# Tuning an antibody Fv against osmotically-inducible protein Y

The target is osmotically-inducible protein Y from Pseudomonadota, a protein that bacteria make under osmotic stress. The sequence used here may represent a single domain.

Target sequence: MLQRQKSEGTGGYIDDTVVTTKVKSALLADKTIKSTEISVETFKGKVQLSGFVSSSADANRAVQVTRGVAGVKSVENDMRIK

The binder is an antibody Fv of 223 residues, made of a heavy (VH) and a light (VL) variable domain.

Starting design: VH: QVQLQESGPGLVKPSETLSLTCTVSGFSLSDSSLHWVRQAPGKGLEWLGVIYDGGNIYYNTPFTSRLTISVDTSKNQFSLKLSSVTAADTAVYYCARIGDDEEDHWGQGTLVTVSS VL: EIVLTQSPDFQSVTPKEKVTITCRASQSVLNILHWYQQKPDQSPKLLIKHASTLESGIPSRFSGSGSGTDFTLTINSLEAEDAATYYCQQRFLAPITFGQGTKLEIK

In silico complex, binder last:
């Protein structure tokens, strides 16, 4: 069992594990993109998307879906087109 | 101890701009997400928007053209401006610190009445 | 936008009875569903987070269950102080949304 990190009195509104889970679930639920090759990492509500997508349109959609997740402060697109 | 307190005029004329300030203590604005929620008399809760640390803002869709949320970290103040108000904007306005795994902190609310 | 629909809108109950309030989401919100209590002239108070986790200081007669789209708040033995309006809230997708509320009154 992983020990929960104790947050200081700052940044405690957003749990990065929860944000990552929400983003992965939102991407998986979107029927217009194949999300299984997208990696999601979150630091203090900043989400980085990496991995491979089929087109720039899919990358843009993944960014849009991610921005719609509650708790996401910003999205960094580091995905590549295969 | 975390505290939030709304302040501003209780009466606003139609077509004018509603301006409210939330003064906070017991936490840093630079590391927080702060929300505005309102409740019309006898009605349910309506989420208006959030400002995250770093300044990113999300507004509820019906308000995107009329609502401005801002923060002044030097004054520990979190603000709301709602333009072109009508009677439908009469409500108790709450500011809140809402988090995923921490306790919520809400202000006491302030009633704003839109009337001639 | 995710719509949350509560049932019932209103319920008049006798103390010591069990109360069940439901919340249905228009699409899955995973377990990111919270319950609030609001007494007259007061701010909303968080009762249950993530469908089933009781907030610190909340009496154990309150419980929550469900996942996905269907959620339930239960008060096992109602007390007079529980007369209030109850709201579900989802924090999965922006905009954050609330149910329309369920008002409980004491007979």

The site on the target takes in a loop at G11 to I14, a helical face running from V18 to A26, and the stretch from R67 to S74, where another helix leads through a loop into a strand. Binder residues always carry a VH or VL label, and unlabelled residues belong to the target. Numbering is sequential along each chain and follows no antibody scheme.

All structures and binding changes here are computed from predicted interfaces, not measured. Each mutant is built on the running best, which is initially the starting design.

1. Computationally, the binder carrying VH D100E binds favorably compared with the running best. In this CDR-H3 position, aspartate rests against V18, forms a salt bridge with K22 and shares a backbone hydrogen bond with Y13. Glutamate, one methylene longer, keeps the V18 and K22 contacts but lets go of Y13, so the contacts do not explain the gain. The replacement is carried forward.

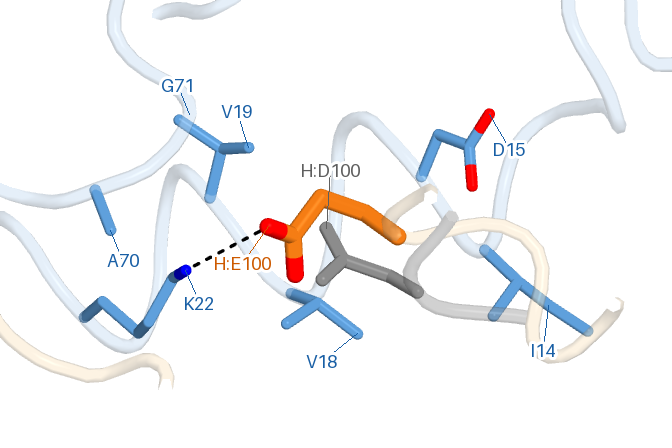
VH D100E is shown with target residues including V18 and K22, with the old side chain in gray, the new one in orange and the target's residues in blue. Dashes in these pictures mark polar contacts in a single prediction; the discussion ignores those that don't recur across predictions.

2. Per the model, binding after VH Y58H moves upward relative to the running best. The CDR-H2 tyrosine has no lasting contact in the running best, whereas histidine hydrogen-bonds to the backbone of R67. The pose shifts too: VH N56 trades a hydrogen bond to the K73 backbone for one to the R67 backbone, VH Y52 meets V72, and the VH D31 backbone bonds to K73. A smaller polar side chain may fit better at this helix end. This mutant becomes the running best.

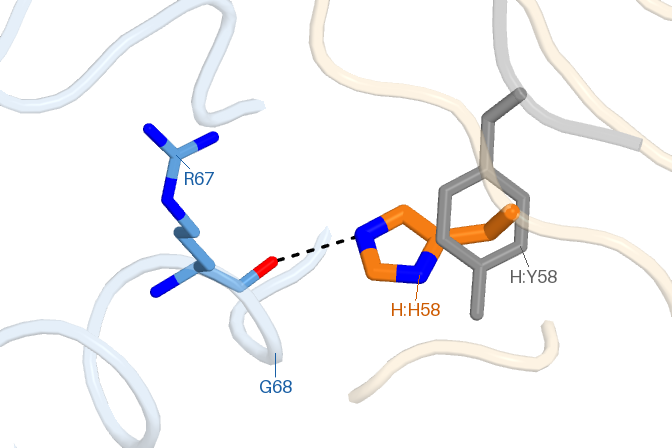
VH Y58H is shown with target residues R67 and G68.

3. With VH E103K, the binder is predicted to grip the target about the same. The CDR-H3 glutamate only grazes T10, and lysine finds no regular partner. The position probably lies too far toward the edge for a charge reversal to matter. The running best is unchanged.

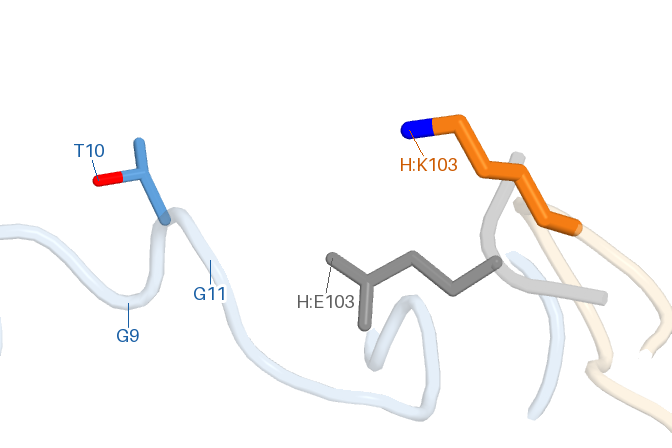
VH E103K is shown with target residues G9, T10 and G11.

4. According to the prediction, the VL I96Q mutant binds far worse than the running best. Both side chains lie against A70 from CDR-L3, but the pose moves. Among other changes, VH E100 loses its salt bridge with K22 and meets I14, while VH Y52 leaves V72. A polar amide is probably a poor substitute for a hydrocarbon side chain beside alanine. Isoleucine stays.

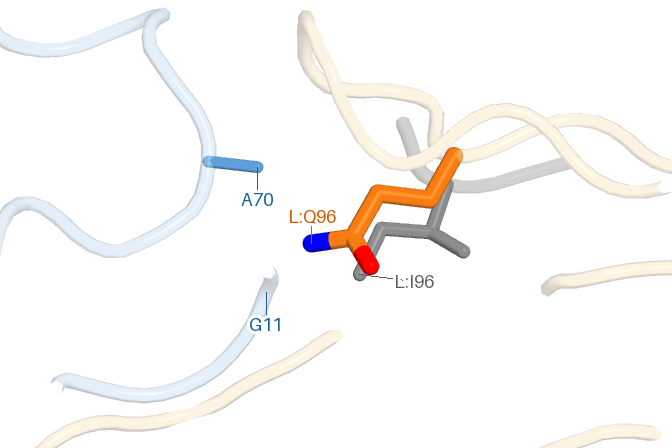
VL I96Q is shown with target residues G11 and A70.

5. For this binder, VL H50W is expected to hinder binding. The CDR-L2 histidine just brushes V18, while tryptophan settles against both L2 and V18. Added hydrophobic contact would usually look attractive, so the contacts leave this loss unexplained. The replacement is dropped.

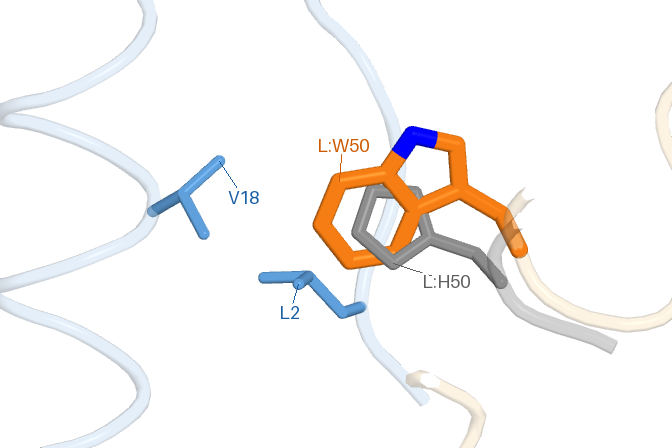
VL H50W is shown with target residues L2 and V18.

6. Computationally, the binder carrying VL F92S compares very unfavorably with the running best. The CDR-L3 phenylalanine covers K22 and A26 on the helix, and its backbone hydrogen-bonds to that of A70. With serine, the binder cannot be placed reliably, so its new contacts are unknown. A small polar side chain presumably cannot supply the ring's broad nonpolar surface. Phenylalanine is retained.

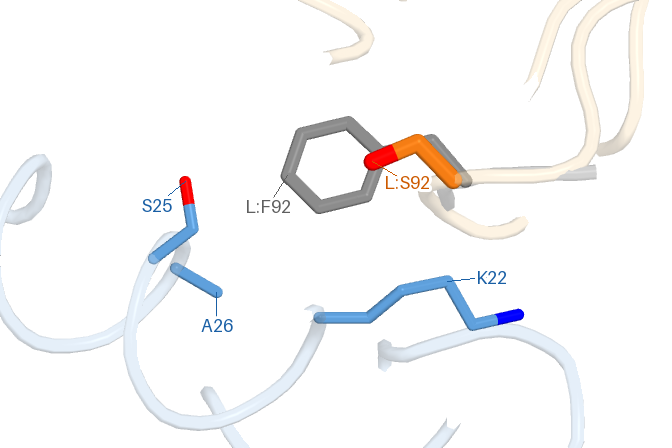
VL F92S is shown with target residues K22, S25 and A26.

7. Per the model, binding after VH D53Y, VH G55W and VH E103V moves sharply downward. In CDR-H2, the salt bridge from VH D53 to K73 gives way to a glancing touch from tyrosine. VH W55 loses the glycine's faint contact with K73, VH V103 loses the faint contact with T10, and the pose shifts, rearranging the hydrogen bonds of VH N56. Removing the charge pair is a plausible cause, but no single replacement can be blamed. None is kept.

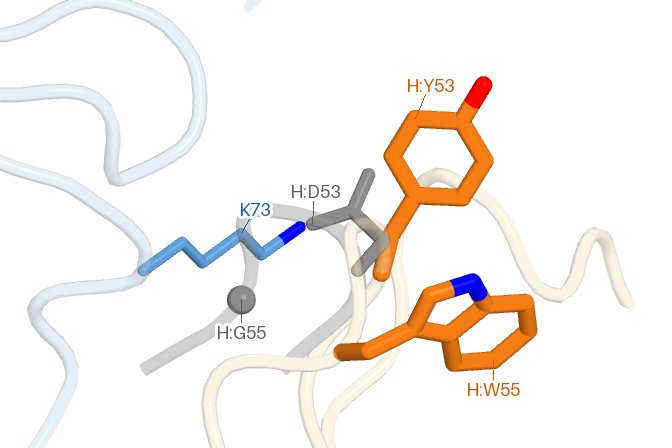
VH D53Y and VH G55W are shown with target residue K73.

8. With VL F92L, the modelled binder grips the target far worse. Leucine preserves the contact with K22 and the backbone bond with A70, but no longer reaches A26. Elsewhere, the bond from VH D31 to K73 disappears. Taken with the serine result, this suggests that hydrophobicity alone is not enough and that the ring's size and flat shape matter. The running best stands.

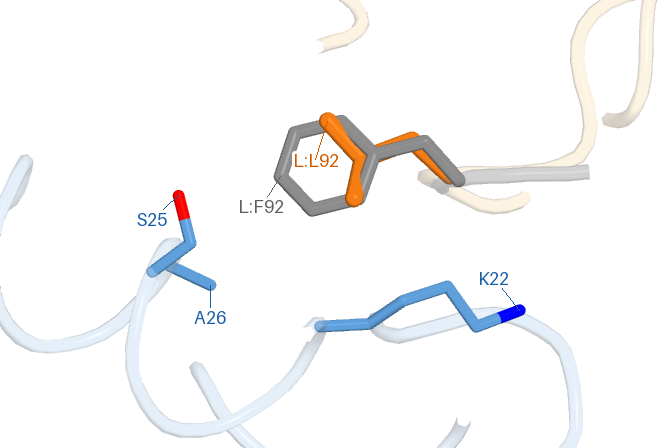
VL F92L is shown with target residues K22, S25 and A26.

9. According to the prediction, the mutant with VH E100L, VL N31S and VL P95W binds far worse than the running best. VH E100, which now lies against D15 and pairs with K22, becomes a leucine resting on Y13. VL position 31 stays out of regular contact. VL W95 reaches G68, which proline does not, while its neighbors VL L93 and VL I96 come away from V69 and A70. The lost charge or a crowded CDR-L3 could be responsible, and this mutant cannot separate them. All three replacements are discarded.

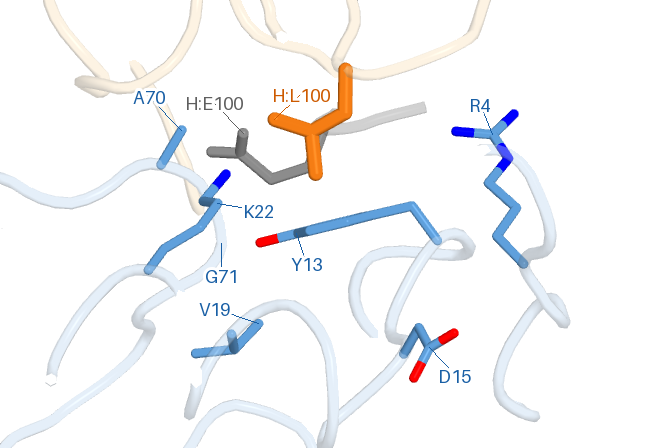
VH E100L is shown with target residues including Y13, D15 and K22.

10. For this binder, the combination of VH S32G, VH H58N and VL I32E is predicted to help binding. In CDR-L1, VL E32 lies along K22 as isoleucine does and adds a salt bridge. VH N58 maintains the hydrogen bond to the R67 backbone, and VH G32 gives up the serine's marginal contact with K73. As the pose shifts, VH E100 switches its salt bridge from K22 to K73 and bonds to the Y13 backbone, while VH N56 settles against R67. The new charge pairing may explain the gain, though no replacement is tested alone. All three are carried forward.

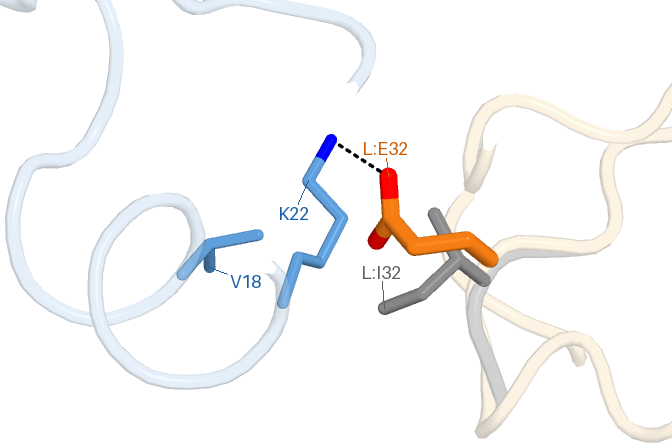
VL I32E is shown with target residues V18 and K22.

11. Computationally, the binder carrying VH R97N, VL R91Y and VL A94T binds comparably to the running best. Both CDR-L3 positions keep their backbone hydrogen bonds, while VL Y91 adds contact with A70 and G71 and VL T94 adds a bond to the G68 backbone. VH N97 loses the arginine's light touch on G12. Elsewhere, VH E100 releases Y13 and K73, VL I96 leaves A70, and VH D101 approaches the like-charged D15. Gains and losses may cancel, and the running best stays.

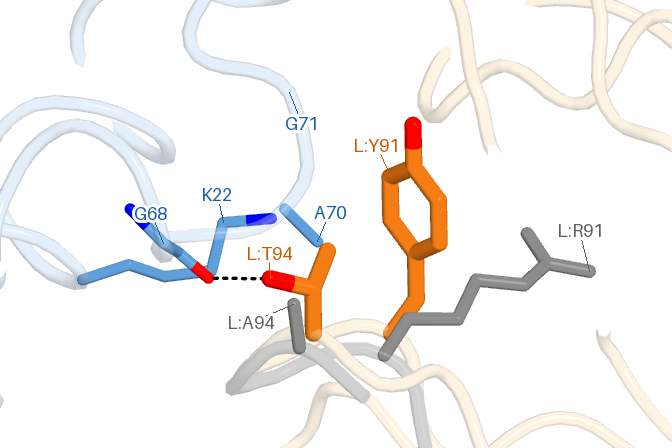
VL R91Y and VL A94T are shown with target residues K22, G68, A70 and G71.

12. Per the model, binding after VH E100D moves neither up nor down. Glutamate engages Y13, I14 and K73, whereas the shorter aspartate only skims D15 and K73. The contacts do not explain why this costs nothing. Since the opposite replacement is favored in the first mutant, the value of the extra length seems to depend on the surrounding interface. Glutamate remains.

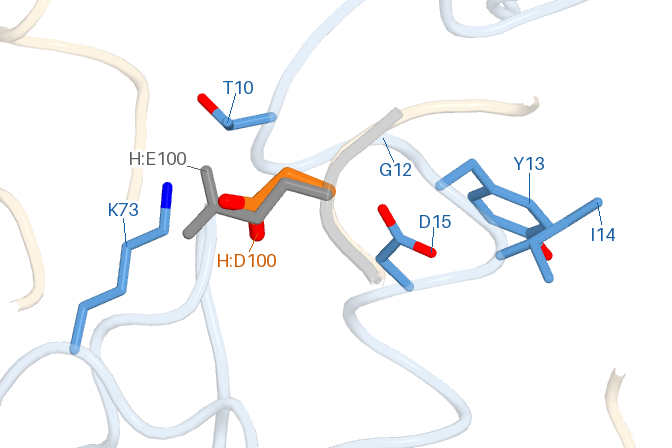
VH E100D is shown with target residues including Y13, I14, D15 and K73.

13. With VH E102H, the binder is expected to grip the target about the same. Neither side chain makes lasting contact from this CDR-H3 position. VH E100 again releases Y13 and K73, and VH D101 nears D15, suggesting that this loop can rearrange at little cost. The replacement is not adopted.

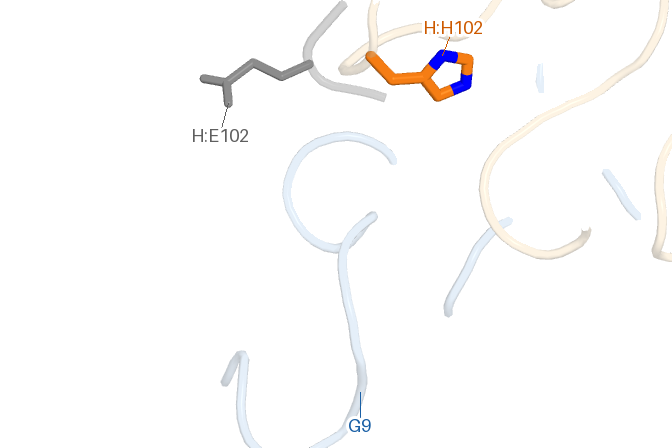
VH E102H is shown with target residue G9.

14. According to the prediction, the VH Y52L mutant binds far worse than the running best. The CDR-H2 tyrosine lies across G71, V72 and K73 and hydrogen-bonds to the G71 backbone. With leucine, the model finds no trustworthy arrangement of the complex. Leucine has neither the ring nor the hydroxyl, and either could be important against this loop. Tyrosine stays.

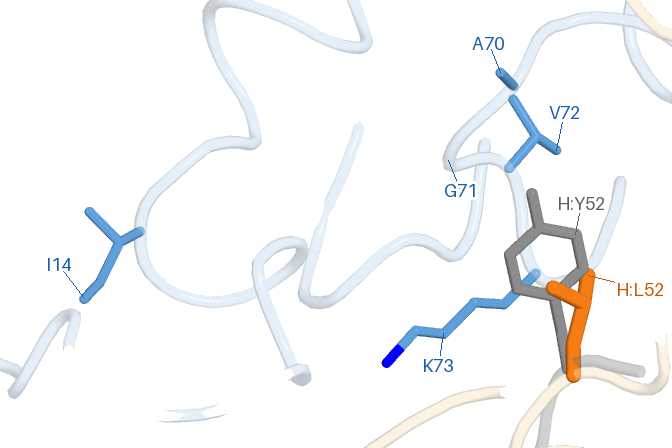
VH Y52L is shown with target residues including G71, V72 and K73.

15. For this binder, VL E32W is predicted to hinder binding severely. Tryptophan spreads over V18, T21 and K22 but cannot make the glutamate's salt bridge. VH E100 swings from K73 back to K22, VL L30 loses K22, VL I96 loses A70, and VH D101 nears D15. Charge pairing appears to suit this spot better than bulk does. The replacement is dropped.

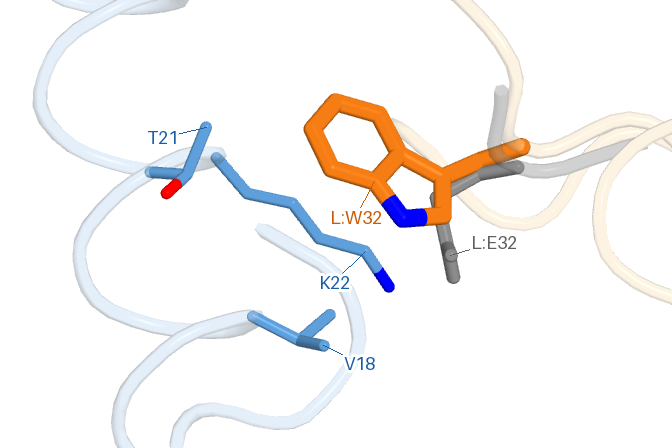
VL E32W is shown with target residues V18, T21 and K22.

The best design overall is mutant 10, which differs from the start by VH S32G, VH Y58N, VH D100E and VL I32E. It is predicted to bind far better than the starting design, and its interface is modelled with confidence.

Final design: VH: QVQLQESGPGLVKPSETLSLTCTVSGFSLSDGSLHWVRQAPGKGLEWLGVIYDGGNINYNTPFTSRLTISVDTSKNQFSLKLSSVTAADTAVYYCARIGEDEEDHWGQGTLVTVSS VL: EIVLTQSPDFQSVTPKEKVTITCRASQSVLNELHWYQQKPDQSPKLLIKHASTLESGIPSRFSGSGSGTDFTLTINSLEAEDAATYYCQQRFLAPITFGQGTKLEIK

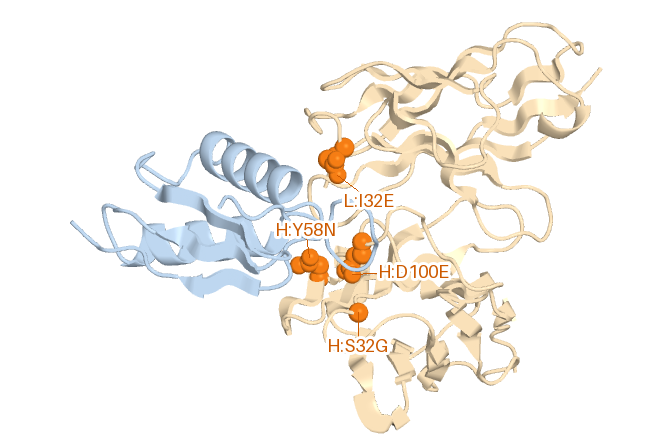
The final complex is shown with the target in pale blue, the binder in pale orange and the side chains that differ from the start as orange spheres.

Against this target, the predictions favor two aromatic anchors: VL F92 on the helix at K22, S25 and A26, and VH Y52 along G71 to K73. Leucine substitutes for neither. They also favor a nonpolar VL I96 beside A70 and a compact hydrogen-bond donor, histidine or asparagine, at VH position 58 facing the R67 backbone.

The favored designs place acidic side chains near the two lysines, with VL E32 at K22, VH D53 at K73 and an acid at VH position 100, although part of that evidence comes from combined replacements. VH positions 102 and 103 tolerate the single replacements tried. The predictions argue against shrinking the anchors, removing those acids or adding bulk just to gain contact: tryptophan at VL position 32 or 50 touches more of the target, yet lowers predicted binding.